Researcher: The target is an AtuA-like ferredoxin-fold domain-containing protein: MRKVLLREIAHSRSGDKGDTSNVGVVPYDEKNYELIKEQVTVGRVRELFGELVQGEITRFEFDGLKAINFVMKNALSGGVSRSLNLDTHGKSWSNLILRLEIEIP

The starting binder is a nanobody: QVQLQESGGGLVQPGGSLRLSCAASGFTDSLYQLSWVRQAPGEGREWVSYIDWNGTLTYYADSVKGRFTIARDNVKNTLYLLMDSLKSDDTAVYYCARIDIVLGMGNLDDAVDVWGQGTQVTVSS

Modeller: All structures and binding effects here are computed estimates, and none has been checked by experiment.

Researcher: The first round puts Asp100Trp and Met105Asp into the binder's CDR3, numbering each chain sequentially. The starting design, our reference, has no reliable pose to read contacts from. Is the variant predicted to out-bind it?

Modeller: No, it falls short. It has no dependable pose either, so contacts cannot explain the drop.

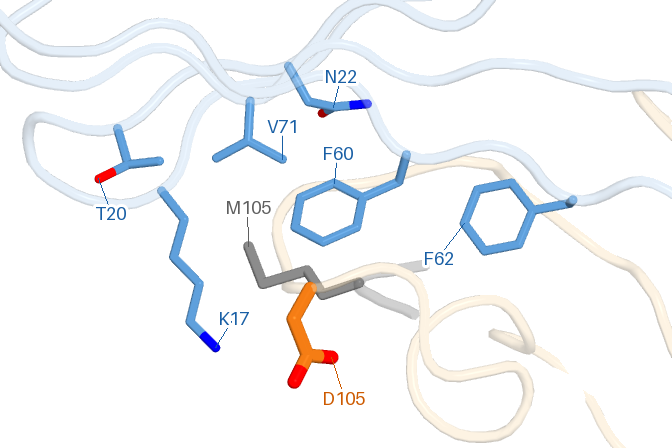
Met105Asp, with the old side chain gray, the new one orange, and target residues including Lys17, Phe60 and Val71 blue. These views use one predicted model apiece and draw its polar contacts as dashes; only those that persist from model to model count as bonds in the text.

Researcher: Predict how Asp52Ser and Leu57Thr shift affinity. Both are in CDR2, with their original contacts unknown.

Modeller: Upward; affinity likely rises, and this becomes the reference. A defined pose appears, with Thr57 against target Lys66 and Ser52 lacking a steady partner. Removing a negative charge near target Asp29 and Glu30 may help, but neither substitution is tested alone.

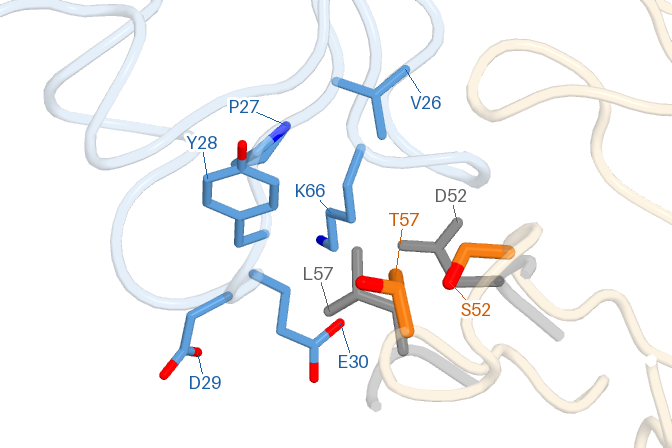
Asp52Ser and Leu57Thr with target Asp29, Glu30 and Lys66.

Researcher: Binder Asp29, in CDR1, forms a salt bridge with target Arg13, while Tyr50, in CDR2, rests on target Gly64 and Leu65. What is the expected outcome of Asp29Asn with Tyr50Ser?

Modeller: Likely much impaired relative to the reference. The binder can no longer be placed reliably, plausibly because it gives up both a complementary charge and a broad aromatic surface.

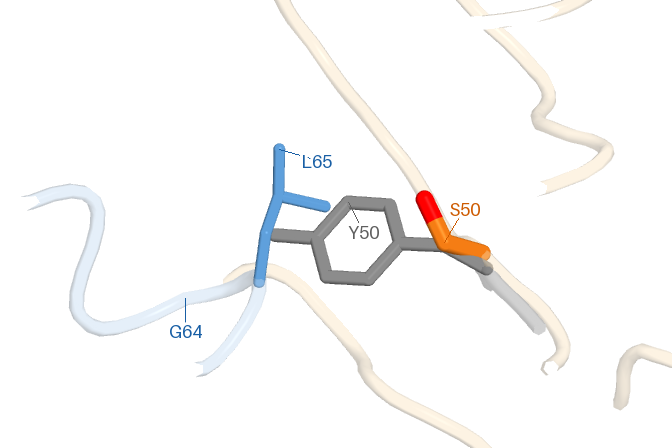
Tyr50Ser beside target Gly64 and Leu65.

Researcher: Binder Thr57 meets target Lys66, and binder Asp100 also pairs with target Arg13. Does Thr57Ala with Asp100Ser favour binding or disfavour it?

Modeller: The prediction strongly disfavours it, and no clear pose remains. Serine cannot replace the salt bridge, and alanine offers less packing surface, so either loss could matter.

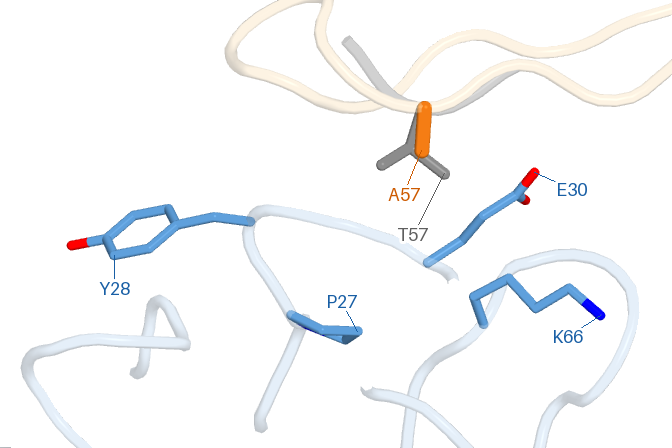
Thr57Ala laid onto the reference pose, near target Glu30 and Lys66.

Researcher: Binder Tyr59 only grazes target Gly64, as binder Asp110 does target Lys17. If the reference acquires Tyr59Trp and Asp110Asn, which way would binding move?

Modeller: Downward, the predictions suggest. Trp59 lies against target Gly64, and Asn110 has no lasting contact. CDR3 gains packing on target Ser14, Asn22 and Phe62, but binder Ser30 leaves target His11, and binder Leu31 leaves target Ser12 and Arg13. Those CDR1 losses may outweigh the gains.

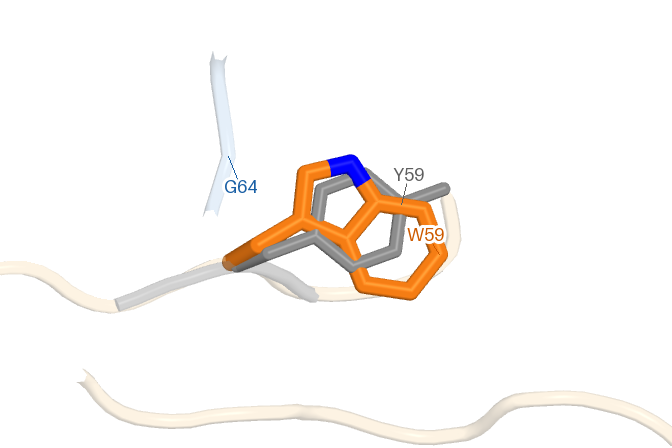
Tyr59Trp near target Gly64, with the earlier binder laid onto the new pose.

Researcher: Binder Tyr32 leans on target Arg13, and Tyr59 skims target Gly64. Can a Tyr32Gly and Tyr59Thr variant out-bind the reference?

Modeller: No, it is predicted to fall far short, without a settled pose. Glycine removes the ring lying against the arginine and may loosen CDR1, though Thr59 could share the blame.

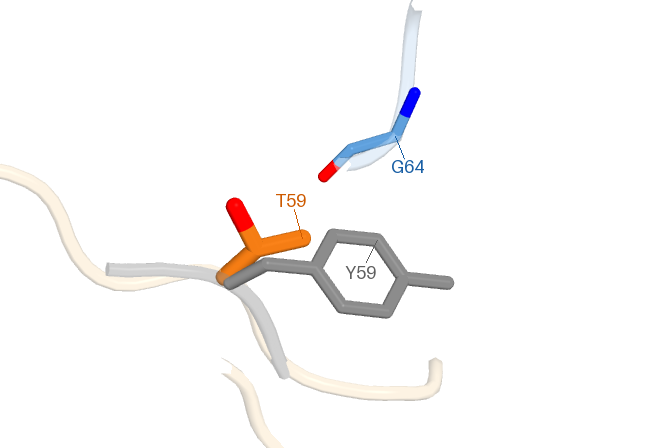
Tyr59Thr laid onto the reference pose, beside target Gly64.

Researcher: Binder Leu31 nestles among target His11, Ser12, Arg13, Gly24 and Val26. Binder Gln33 touches target Leu65 and hydrogen-bonds to its backbone. Predict where Leu31Glu and Gln33Asn take affinity.

Modeller: Downward; predicted affinity drops sharply, and the pose becomes uncertain. Burying a charge in the leucine's place is probably costly, and the shorter asparagine may miss the backbone.

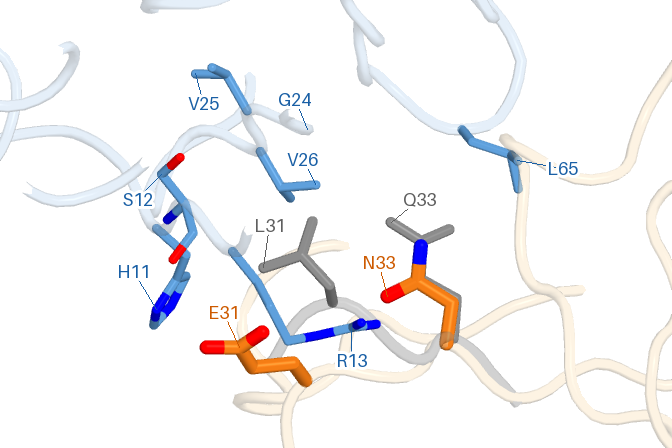
Leu31Glu and Gln33Asn laid onto the reference pose, with target His11, Arg13, Val26 and Leu65.

Researcher: Binder Ile101 contacts target Leu65 and Ala67, and its backbone bonds to target Asn69. Binder Gly106 brushes target Phe60 and Phe62. Report the expected outcome of Ile101Lys with Gly106Leu.

Modeller: Likely severely impaired, with no trustworthy pose. Lysine brings charge to a hydrophobic patch, and leucine may crowd the loop or restrict a shape that glycine allows.

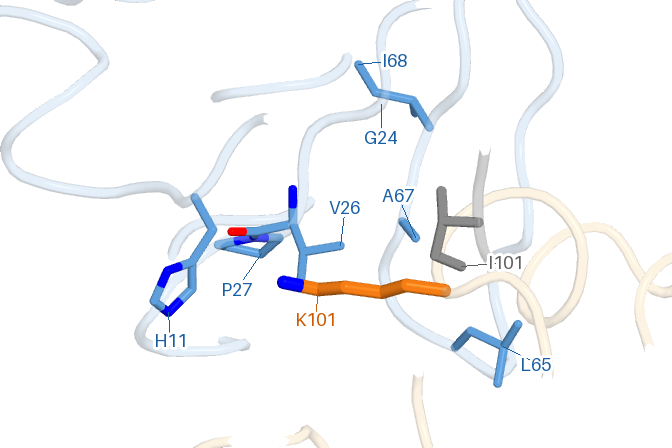
Ile101Lys laid onto the reference pose, among target Val26, Leu65 and Ala67.

Researcher: Binder Met105 lies across target Lys17, Phe60 and Val71, and Thr57 sits against target Lys66. Do Thr57His and Met105Trp favour binding?

Modeller: They heavily disfavour it in the prediction, leaving no convincing placement. A rigid indole may not fit where flexible methionine does, and histidine adds bulk of its own.

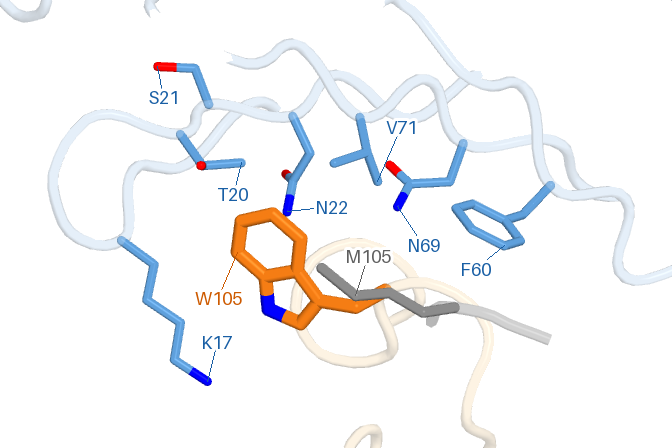
Met105Trp with target Lys17, Phe60 and Val71.

Researcher: Suppose those same residues, with the same contacts, change by Thr57Leu and Met105Thr. Where would binding move?

Modeller: Probably nowhere; predicted binding stays about flat, and the reference stands. Leu57 reaches target Glu30 as well as Lys66, while Thr105 keeps only target Phe60. Extra packing at one site may offset the loss at the other.

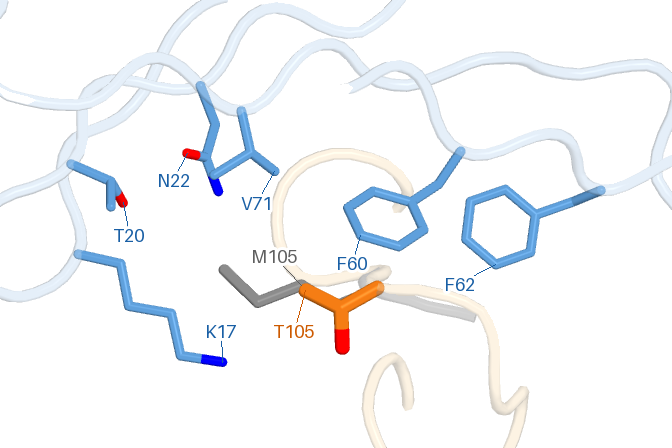
Met105Thr with target Lys17, Phe60 and Val71.

Researcher: Binder Ile99 touches target Leu65, and Met105 still spans target Lys17, Phe60 and Val71. Can Ile99Trp with Met105Tyr beat the reference?

Modeller: No, modelled binding is far weaker, and the pose is unresolved. A second aromatic at position 105 accompanies a large drop, which suggests limited room there, although Trp99 might also be too big.

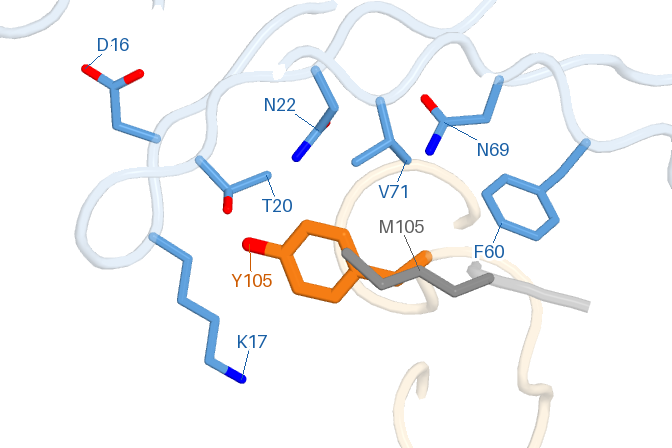
Met105Tyr near target Lys17, Asn22, Phe60 and Val71.

Researcher: Binder Val102 presses on target Arg13 while its backbone bonds to target Asn22 and Asn69. Binder Gly106 just reaches target Phe60 and Phe62. Predict the affinity shift for Val102Thr and Gly106Ile.

Modeller: Steeply downward in the prediction, with no well-defined complex. Threonine keeps valine's shape but adds polarity, while isoleucine may obstruct the loop. Both bulky replacements of Gly106 fare badly, though each comes with another substitution.

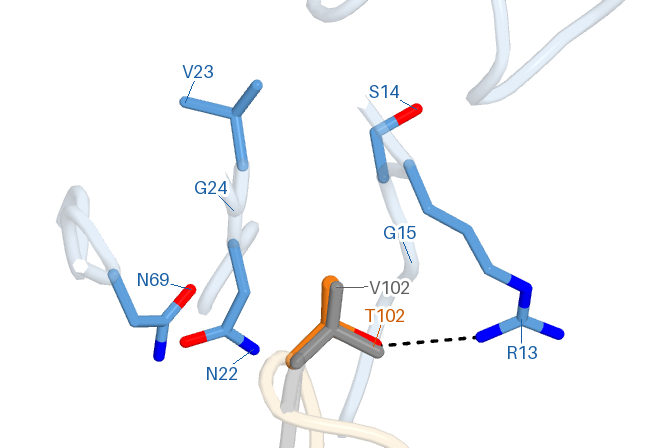
Val102Thr with target Arg13, Asn22 and Asn69.

Researcher: Binder Ser30 contacts target His11, and the backbone of binder Gly104 bonds to target Asn69. What outcome is expected from Ser30Pro with Gly104Leu?

Modeller: Likely improved, and both enter the reference. Pro30 keeps the histidine contact. Leu104 keeps the backbone bond and adds packing against target Phe62, while binder Leu103 gains contact with target Lys17. Leucine plausibly covers exposed aromatic surface, and proline may stiffen CDR1; their shares cannot be separated.

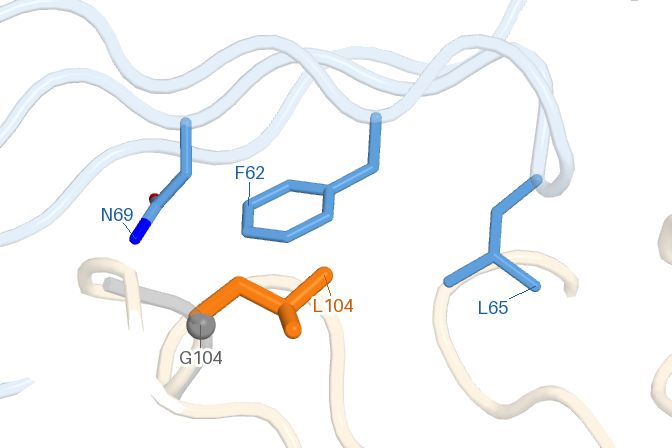
Gly104Leu with target Phe62, Leu65 and Asn69.

Researcher: Binder Val102 still meets target Arg13, Asn22 and Asn69, and Asp110 hardly reaches target Lys17. Do Val102Ala and Asp110Glu favour binding or disfavour it?

Modeller: They are predicted to disfavour it. Ala102 retains only the backbone bond to target Asn69, and Glu110 finds no stable partner. Binder Leu103 and Met105 also stop packing against target Lys17, so valine may help seat this whole stretch.

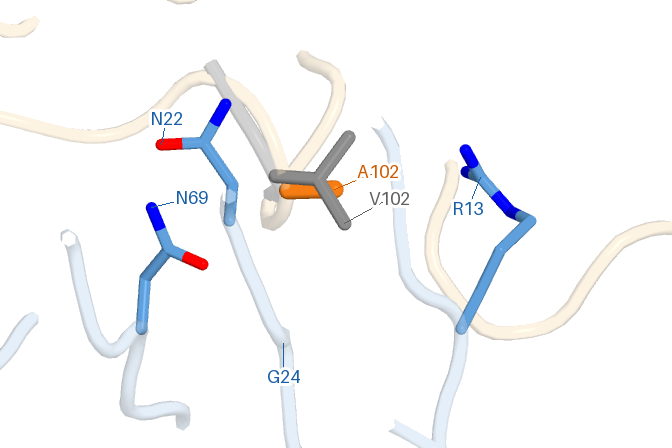
Val102Ala with target Arg13, Asn22 and Asn69.

Researcher: Binder Asn54 has only glancing contact with target Tyr28 and Glu30, as Ile99 now does with target Leu65. If the reference takes on Asn54Gln and Ile99Phe, which way would binding go?

Modeller: Upward, by the prediction, making this the reference. Gln54 hydrogen-bonds to the backbones of target Tyr28 and Glu30, packs against target Asp29 and Glu30, and bonds to that glutamate through its own backbone. Phe99 rests on target Leu65. Binder Ser52 gains packing on target Leu65 and Lys66, and binder Trp53 gains a backbone bond to target Glu30, although Thr57 loses its bond there. Both new side chains seem to span gaps that their predecessors leave open.

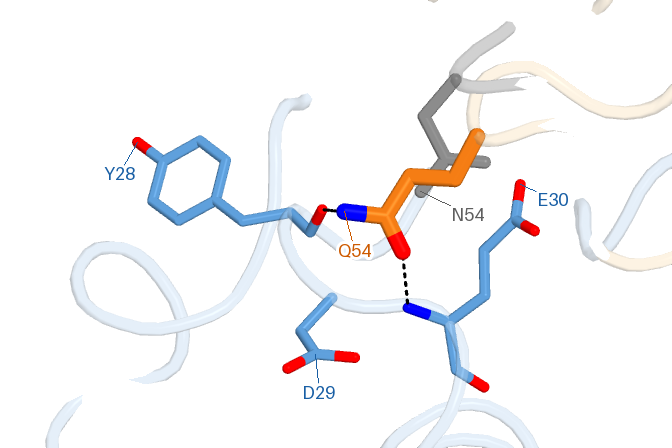
Asn54Gln with target Tyr28, Asp29 and Glu30.

Researcher: Binder Gln54 holds that network, and Thr57 now sits on target Gly64. Can Gln54Ser with Thr57Leu out-bind the reference?

Modeller: No, it is expected to fall short. Ser54 keeps just a hydrogen bond to target Glu30, while Leu57 contacts target Glu30, Leu65 and Lys66. Binder Tyr50 loses target Gly64, and Ser52 loses target Glu30 and Leu65. Serine probably lacks the reach, and leucine may displace its neighbours.

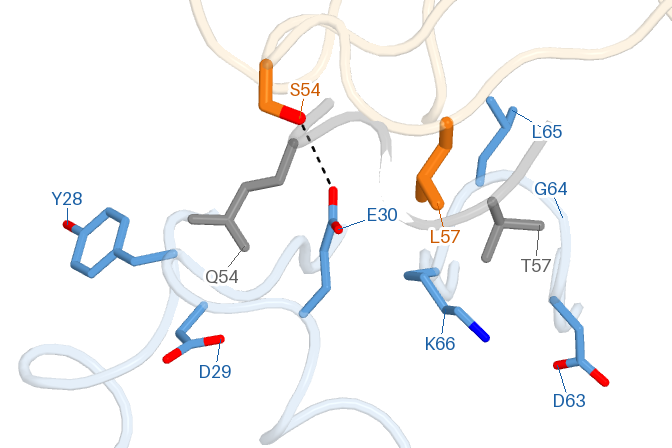
Gln54Ser and Thr57Leu with target Tyr28, Glu30, Gly64, Leu65 and Lys66.

Researcher: Binder Leu31 fills its site around target His11, Arg13 and Val26, and Gln54 engages target Tyr28 through Glu30. Predict the direction for Leu31Phe and Gln54Tyr.

Modeller: Downward; computed affinity falls a long way. Phe31 keeps the leucine's partners and adds target Val25. Tyr54 bonds to target His11 and still contacts target Tyr28 and Glu30, but loses glutamine's side-chain bonds to their backbones. Binder Asp29 loses its salt bridge, Ser52 its contact with target Lys66, and Trp53 its bond to target Glu30. The rings may fit only by pushing both loops out of place.

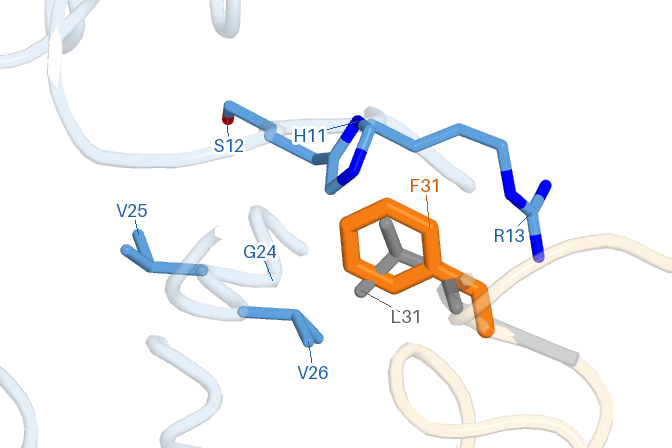
Leu31Phe among target His11, Arg13, Val25 and Val26.

Researcher: Binder Leu31 has that same site, and Leu103 meets target Lys17 through packing and a backbone bond. Report the expected outcome of Leu31Ile with Leu103Asp.

Modeller: Likely greatly impaired. Asp103 makes a salt bridge with target Lys17 but loses the backbone bond. Ile31 touches only target Arg13 and Val26, and that arginine loses its bridge to binder Asp29 and its packing with binder Tyr32. Branching nearer the backbone may unseat CDR1, at a cost the new charge pair does not repay.

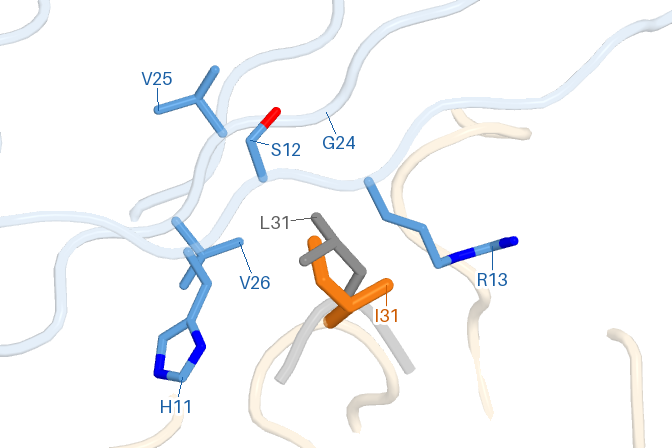
Leu31Ile among target His11, Arg13 and Val26.

Researcher: Binder Pro30 rests against target His11, and Asp110 grazes target Lys17. Do Pro30Leu and Asp110Tyr favour binding?

Modeller: The prediction disfavours them. Leu30 moves to target Val26 and Tyr28, and Tyr110 remains marginal. Binder Ser52 loses target Lys66, and Ile101 loses its backbone bond to target Asn69, perhaps because a rearranged CDR1 shifts the binder.

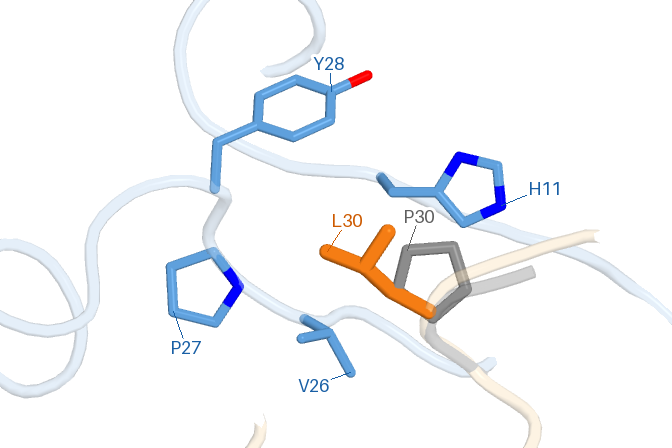
Pro30Leu with target His11, Val26 and Tyr28.

Researcher: Which design ranks highest overall?

Modeller: The one carrying Ser30Pro, Asp52Ser, Asn54Gln, Leu57Thr, Ile99Phe and Gly104Leu, predicted to bind far better than the start: QVQLQESGGGLVQPGGSLRLSCAASGFTDPLYQLSWVRQAPGEGREWVSYISWQGTTTYYADSVKGRFTIARDNVKNTLYLLMDSLKSDDTAVYYCARFDIVLLMGNLDDAVDVWGQGTQVTVSS

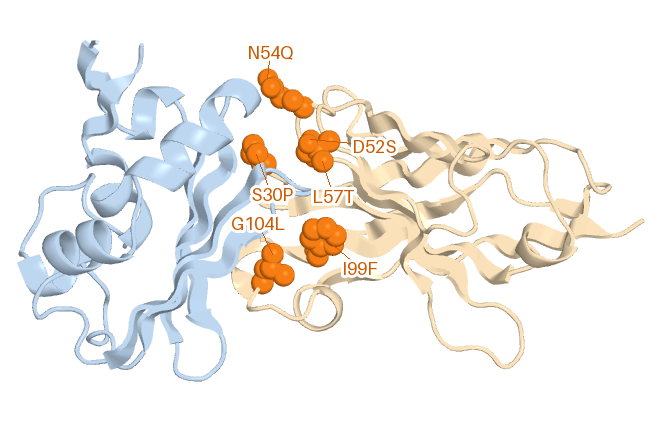
The final complex, with the target pale blue, the binder pale orange and side chains that differ from the start as orange spheres.

Researcher: What does this target want from a binder?

Modeller: Since the substitutions come in pairs, preferences at single positions are inferences. The predictions favour surrounding target Arg13 with acidic binder residues at 29 and 100, plus Tyr32 and Val102. They favour leucine specifically at 31, with proline beside it.

In CDR2, they favour Tyr50 against target Gly64 and Leu65, a small neutral residue at 52, and a glutamine at 54 long enough to reach the target backbone around Glu30. In CDR3, they favour hydrophobic side chains: Phe99 on target Leu65, Ile101 on target Ala67, Leu104 on target Phe62 and flexible Met105 on target Phe60 and Val71. That loop's backbone bonds to target Lys17, Asn22 and Asn69.

They disfavour charges at binder positions 31, 101 and 103, aromatic rings at 31, 54 and 105, and bulk at 106. Added contacts tend not to improve predicted binding when they come at the expense of those around target Arg13 and Glu30.